Q: The target is Phage XkdN-like protein: MSDLQDFLMDNFEEAEPIERRVSLGGKEKIMKFKPISAATGDEIRRSCRKTTFHKGQRLVETDQDAFVAKLIIETTTVPDFKSQELQQSWGVLGAENLLKAMKTKMKDGEYATFSNIVSEVNGYDKSMNDLVEEAKN

The starting antibody Fv, numbered sequentially along each chain, is: VH: QVQLQESGPGLVKPSQTLSLTCSFSGFSITGIFLQYGWIRQPSGKGLEWLAYIDVNDLKDYNPSLKSRLTISKDTSKNQVSLKITSVTAADTAVYFCARAGLSRIDYWGQGTLVTVSS VL: DIQMTQSTSSLSASVGDRVTITCRASQRIGNYLAWYQQKPGKAVKLLIYYASRLESGVPSRFSGSGSGTDYTLTISSLQQEDFATYFCQQVKKFNFTFGQGTKLEIK

Predicted structure:
Amino acid sequence: MSDLQDFLMDNFEEAEPIERRVSLGGKEKIMKFKPISAATGDEIRRSCRKTTFHKGQRLVETDQDAFVAKLIIETTTVPDFKSQELQQSWGVLGAENLLKAMKTKMKDGEYATFSNIVSEVNGYDKSMNDLVEEAKN
Amino acid sequence: QVQLQESGPGLVKPSQTLSLTCSFSGFSITGIFLQYGWIRQPSGKGLEWLAYIDVNDLKDYNPSLKSRLTISKDTSKNQVSLKITSVTAADTAVYFCARAGLSRIDYWGQGTLVTVSS
Amino acid sequence: DIQMTQSTSSLSASVGDRVTITCRASQRIGNYLAWYQQKPGKAVKLLIYYASRLESGVPSRFSGSGSGTDYTLTISSLQQEDFATYFCQQVKKFNFTFGQGTKLEIK
């Protein structure tokens, strides 16, 4: 196989989702996670920029809460936070609002476990907090 | 220095309940990313995962054995316990406790032999 | 359940040899695979996780490779302390199954 052949699209493997049982609200749920692409990561970072002003200078910074929420939403395939049916069941519109609503039914330790699975699935091998600090460039 | 130490009965009669305890030292069993549990190995045979428990009291069991297994933890004693009901000779094995992250078991105990015999 | 098969149950080799141990999954496991070393009377030791990542403190002569359903553990220059039994494990989903093991014996 030539060097070019190794880089043809058909020789790139699709990521496989990981399946885990997760405690949410004291009840076990089966969740599925799939790593995001670098392209999706770039889209998340671009969408999480916010403009602030410091001493009259325009600064562009990362919205940390939005970054965490979007990474969770894009990595988690079950539940599907983008499902309009699921959003309607919770009385909200939009995936970020659904995550926010579902967080009210989670213990803080349950959410911490859930968010760190998302970080590890994406190969970062670091806490969500460390990942948030790295995104601030 | 992380250490895992199994404690068990050595010998159990058929139809009785096998009880095992793992004592952890060098860390607390409150880690948010970690699971704690049990793997066994019959003599000259392969490894069989039995059960995990995490900080949130989420319990995962080997489906083929689930009706006979109970895992629990005591965070004040830093211990995890396993019970296996209605044991037979097929339950004779070395029992290991383990600590696991998402992608690996990073620490195992030395193992304790349990023999099921009349 | 995902079945893990190590087709070679026993392998003989000499110190200095390059050794390859194989593991096959019954379905694709997305590199969610670990390798362990077991010696009699000692705690089982993690070598490799995520198919190819070396655990801290494990000698660099150990390496892992593979994808999809087929995975390998390689020891590039066998040392006396490497004679042991080697197991693979899938961690894609529970039941977290193991291969049957490959015993590496001195020739």

A: All structures and outcomes here are computed predictions, not measurements.

Q: True or false: heavy arginine 104 to threonine, light arginine 28 to tyrosine and light valine 91 to isoleucine would together cost some binding.

A: True, predicted binding falls sharply, and the start remains the current lead. Heavy Arg104 pairs with target Glu120, light Arg28 with target Glu13 and Glu16, and the light Val91 backbone hydrogen-bonds to target Arg20. The variant cannot be placed reliably, but removing two positive charges from acidic partners is a plausible cause.

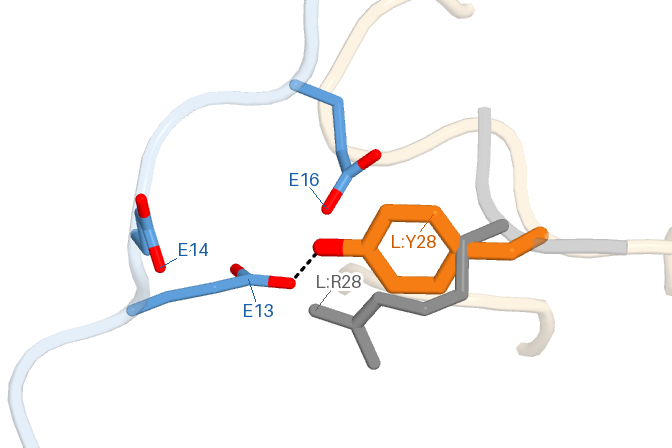
Light arginine 28 to tyrosine is shown with the old side chain gray, the new one orange, and target Glu13, Glu14 and Glu16 blue. Dashes in these pictures mark polar contacts in a single prediction; only those that persist from model to model count as bonds in the text.

Q: What is the binding consequence of heavy isoleucine 32 to valine, leucine 102 to lysine and serine 103 to histidine?

A: Predicted binding is reduced. In the current lead, the heavy Ile32 backbone bonds to target Thr113, heavy Leu102 rests against target Ile18, Arg20 and Glu120, and heavy Ser103 grazes that glutamate. Lysine may suit this partly greasy site poorly, though the new contacts are uncertain.

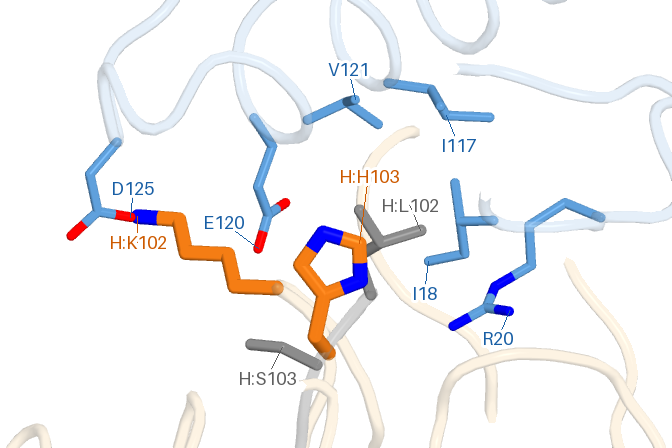
Heavy leucine 102 to lysine and serine 103 to histidine are overlaid on the earlier pose, near target Ile18, Arg20 and Glu120.

Q: With heavy leucine 58 to valine, would the complex be more or less stable?

A: About equally stable in the prediction, so the current lead stands. Valine keeps target Arg21 and Ser23 but loses Val22 and Glu28, while the light Gly68 backbone gains a bond to target Glu13. Leucine's extra reach seems dispensable.

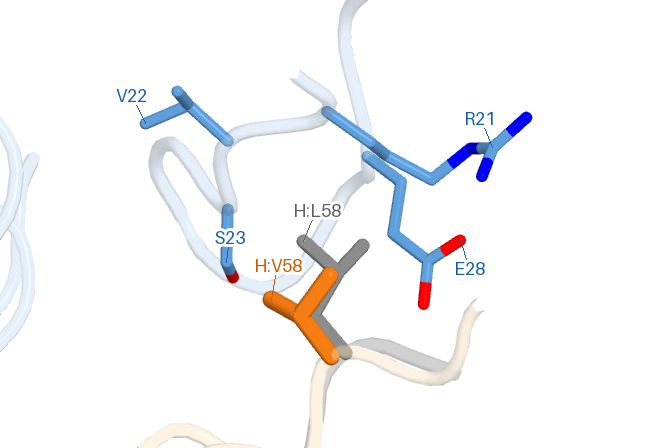
Heavy leucine 58 to valine appears beside target Arg21, Val22, Ser23 and Glu28.

Q: Would heavy aspartate 60 to glutamate, light tyrosine 32 to methionine and light phenylalanine 94 to aspartate cost binding?

A: Yes, a large loss is predicted. Target Arg21 normally forms a salt bridge with heavy Asp60 and touches light Phe94, while light Tyr32 covers target Ile18. Disturbing both spots may be responsible, but no dependable structure emerges to show it.

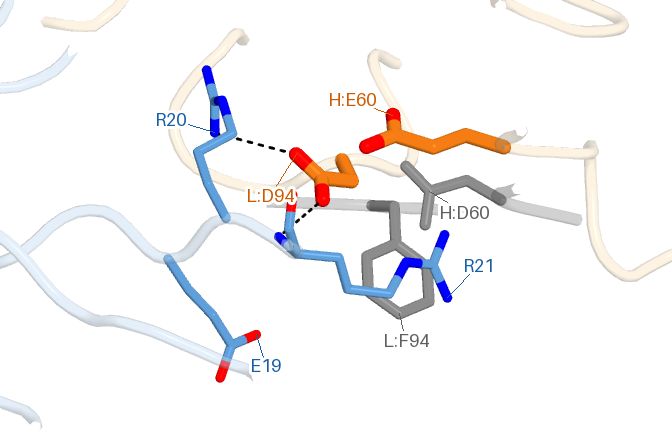
Light phenylalanine 94 to aspartate and heavy aspartate 60 to glutamate appear with target Glu19, Arg20 and Arg21.

Q: Summarise the effect of light tyrosine 32 to valine, valine 91 to leucine and phenylalanine 96 to tryptophan.

A: Computed binding is greatly reduced. Light Val91 and Phe96 both meet target Arg20, so larger residues might crowd it, and valine may not reach target Ile18 as light Tyr32 does. This is inference, since the variant's placement is unresolved.

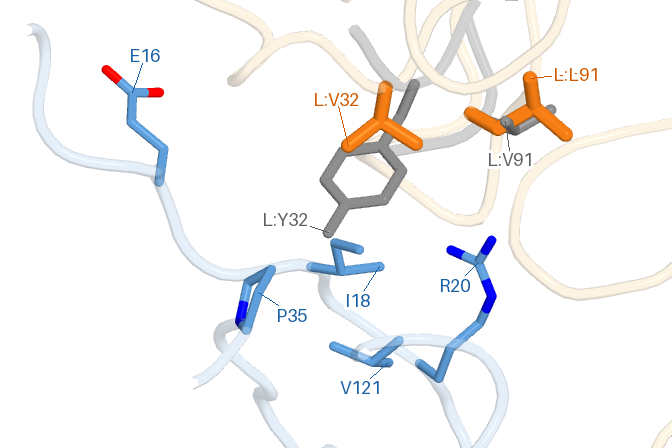
Light tyrosine 32 to valine and valine 91 to leucine are drawn near target Glu16, Ile18 and Arg20.

Q: Would light phenylalanine 94 to isoleucine make the complex more or less stable?

A: More stable, by prediction, and this becomes the current lead. The ring in CDR-L3 lies against target Arg21, whereas isoleucine only brushes it. The contacts do not explain the gain.

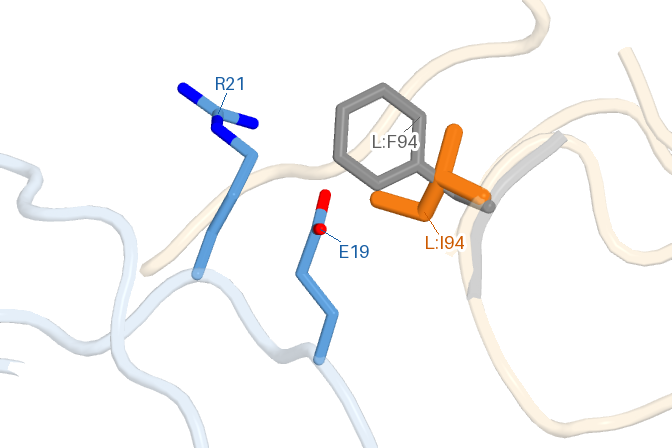
Light phenylalanine 94 to isoleucine is shown with target Glu19 and Arg21.

Q: True or false: heavy leucine 102 to tryptophan, light arginine 28 to histidine and light lysine 93 to aspartate would weaken binding.

A: True, predicted binding is far weaker. Heavy Trp102 trades target Ile18 and Val121 for Thr113 and Ile117. Light His28 still touches target Glu16 but loses the salt bridges, and light Asp93 puts a negative charge beside target Glu19. Poorer charge matching probably contributes, although this step isolates no swap.

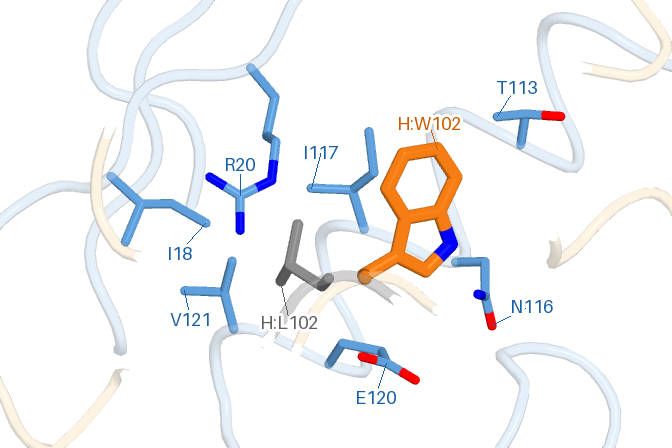
Heavy leucine 102 to tryptophan sits among target Ile18, Arg20, Thr113, Ile117 and Glu120.

Q: What happens to binding with heavy aspartate 54 to asparagine, lysine 59 to arginine and leucine 102 to tyrosine?

A: It is predicted to drop steeply. In the current lead, heavy Asp54 skims target Thr113, the heavy Lys59 backbone bonds to target Arg21, and heavy Leu102 fits between the target's strand and helix. Tyrosine may be too bulky there, but the variant has no trustworthy pose to check.

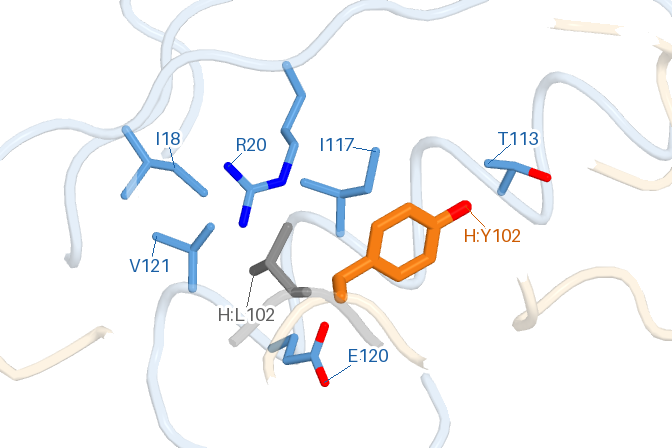
Heavy leucine 102 to tyrosine appears among target Ile18, Arg20, Ile117, Glu120 and Val121.

Q: If heavy isoleucine 32 to leucine goes in, does stability rise or fall?

A: Modelled stability stays about the same, and the swap is not kept. Either residue bonds to target Thr113 through its backbone, which may explain the tolerance at this CDR-H1 position.

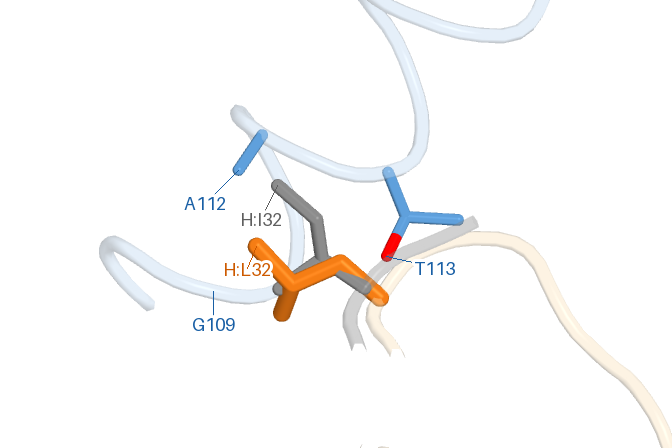
Heavy isoleucine 32 to leucine is drawn beside target Gly109, Ala112 and Thr113.

Q: Is binding lost with heavy aspartate 54 to serine, light arginine 53 to threonine and light lysine 93 to tyrosine?

A: Yes, the expected loss is large, with no clear binding arrangement. Beforehand, heavy Asp54 and light Arg53 only graze target Thr113 and Gly123 respectively, while light Lys93 lies against target Glu19. Removing the positive charge beside that glutamate is one possible cause.

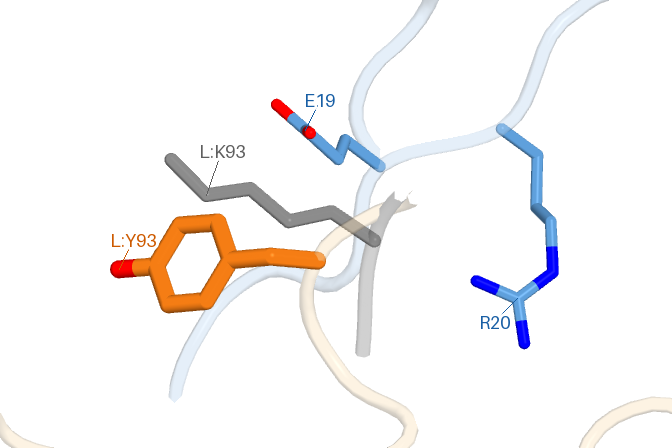
Light lysine 93 to tyrosine is shown near target Glu19 and Arg20.

Q: Summarise what light tyrosine 32 to phenylalanine does to binding.

A: It reduces predicted binding. Both rings cover target Ile18, and light Tyr49 and Arg53 even gain hydrogen bonds to target Asp125 and Gly123 respectively. The hydroxyl therefore seems to matter, though these contacts do not show why.

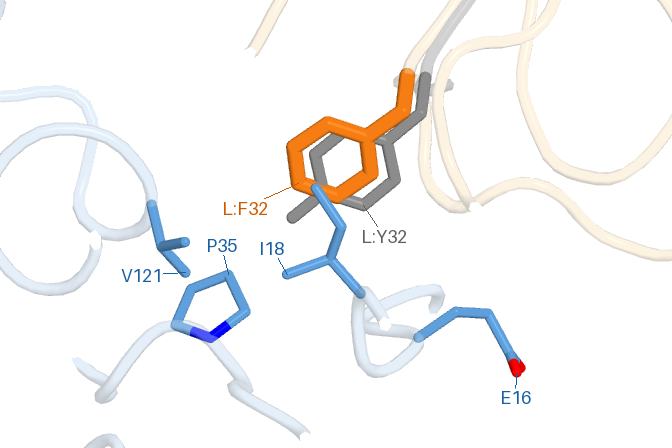
Light tyrosine 32 to phenylalanine appears with target Glu16, Ile18, Pro35 and Val121.

Q: Would heavy leucine 58 to lysine, light glycine 30 to leucine and light lysine 93 to asparagine leave the complex more or less stable?

A: Far less stable, as modelled. Heavy Leu58 lies along target Arg21, Val22 and Ser23, light Gly30 just reaches target Glu16, and light Lys93 meets target Glu19. The new geometry is uncertain, so repulsion from the arginine, crowding where glycine sat and the lost light-chain charge all remain candidates.

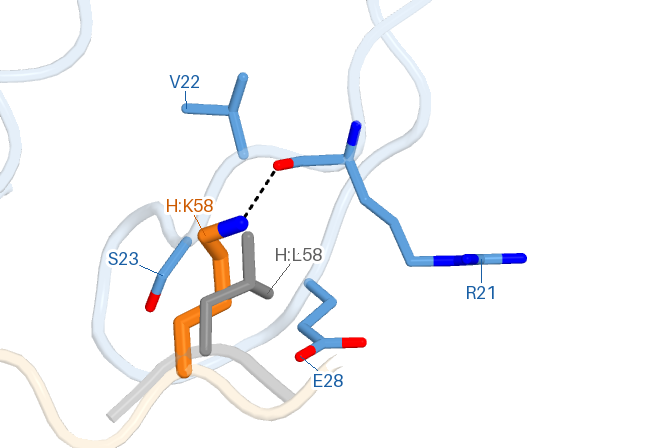
Heavy leucine 58 to lysine is drawn with target Arg21, Val22, Ser23 and Glu28.

Q: True or false: heavy isoleucine 32 to leucine, leucine 58 to valine and leucine 102 to valine would cost binding.

A: False; predicted binding improves, and all three enter the current lead. Heavy Leu32 now touches target Ala112, and heavy Val58 keeps target Arg21 and Ser23. Heavy Val102 leaves target Ile18 and Val121 for Ile117, while heavy Phe33 gains contact with target Glu120. The first two swaps change little singly, which points toward Val102, but a joint effect is possible.

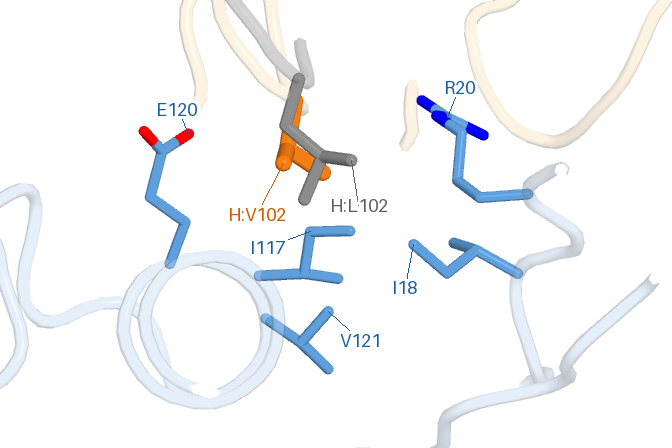
Heavy leucine 102 to valine sits among target Ile18, Arg20, Ile117, Glu120 and Val121.

Q: How does binding respond to heavy glycine 101 to valine, heavy valine 102 to leucine and light phenylalanine 96 to proline?

A: Predicted binding is essentially unaltered, so the current lead stays. Heavy Val101 adds contact with target Glu120, and heavy Leu102 touches target Arg20, Glu120 and Val121. Light Pro96 lets go of target Arg20, which also loses backbone bonds from both chains. Gains and losses may cancel.

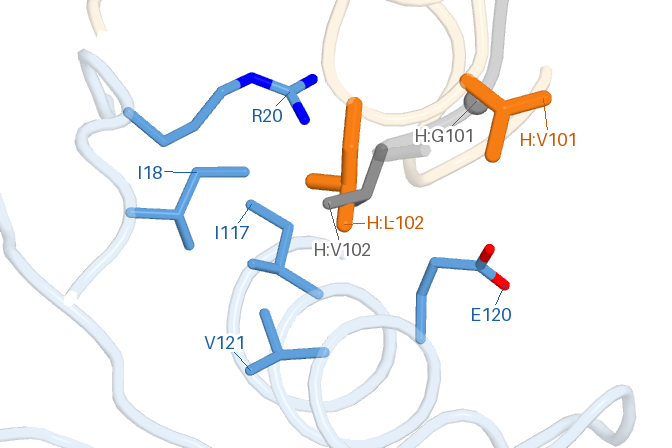
Heavy valine 102 to leucine and glycine 101 to valine appear near target Arg20, Ile117, Glu120 and Val121.

Q: With light phenylalanine 96 to proline alone, is the complex more or less stable?

A: It is predicted to be more stable, and the swap is kept. Proline gives up the ring's contact with target Arg20, but light Ile94 now settles against target Glu19 and Arg20, and light Tyr32 bonds to the target Glu16 backbone. Proline may help by shaping CDR-L3, a benefit the two heavy swaps of the previous step appear to offset.

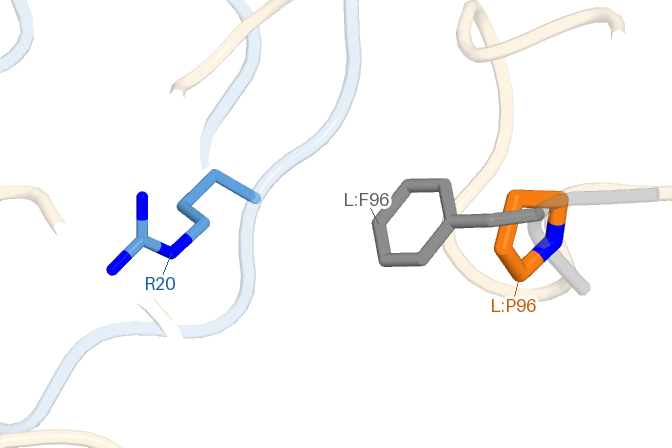
Light phenylalanine 96 to proline is shown beside target Arg20.

Q: Which design comes out best overall?

A: The one carrying heavy Leu32, Val58 and Val102 with light Ile94 and Pro96. Its predicted binding is far better than the start's, with moderate confidence in the interface. Its sequence is: VH: QVQLQESGPGLVKPSQTLSLTCSFSGFSITGLFLQYGWIRQPSGKGLEWLAYIDVNDVKDYNPSLKSRLTISKDTSKNQVSLKITSVTAADTAVYFCARAGVSRIDYWGQGTLVTVSS VL: DIQMTQSTSSLSASVGDRVTITCRASQRIGNYLAWYQQKPGKAVKLLIYYASRLESGVPSRFSGSGSGTDYTLTISSLQQEDFATYFCQQVKKINPTFGQGTKLEIK

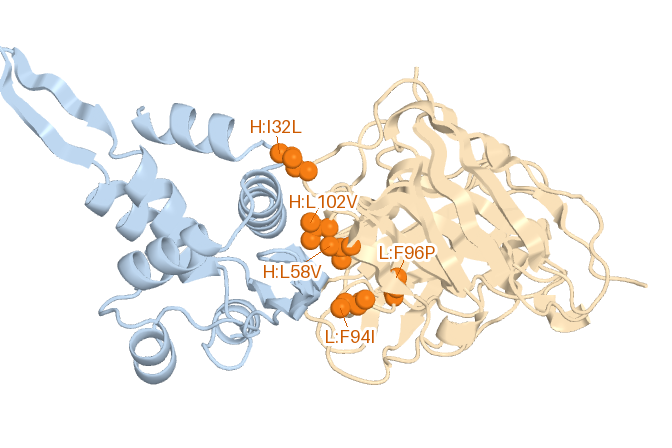
The whole final complex shows the target in pale blue, the binder in pale orange and side chains differing from the start as orange spheres.

Q: What does this target want from a binder?

A: The predictions favor matched charges around compact hydrophobic packing. Light Arg28 pairs with target Glu13 and Glu16, light Lys93 with target Glu19, and heavy Arg104 with target Glu120. Heavy Asp54 and Asp60 answer target Arg20 and Arg21 respectively.

Against the target helix, they favor aliphatic heavy Leu32, aromatic Phe33, hydrogen-bonding Asn56 and small Val102. Along the strand, they favor valine or leucine at heavy 58, tyrosine at light 32 and isoleucine at light 94, with proline nearby at light 96.

They argue against removing the light Tyr32 hydroxyl. Stripping the paired charges or putting an aromatic or lysine at heavy 102 also looks unfavorable, though that evidence comes only from combined swaps.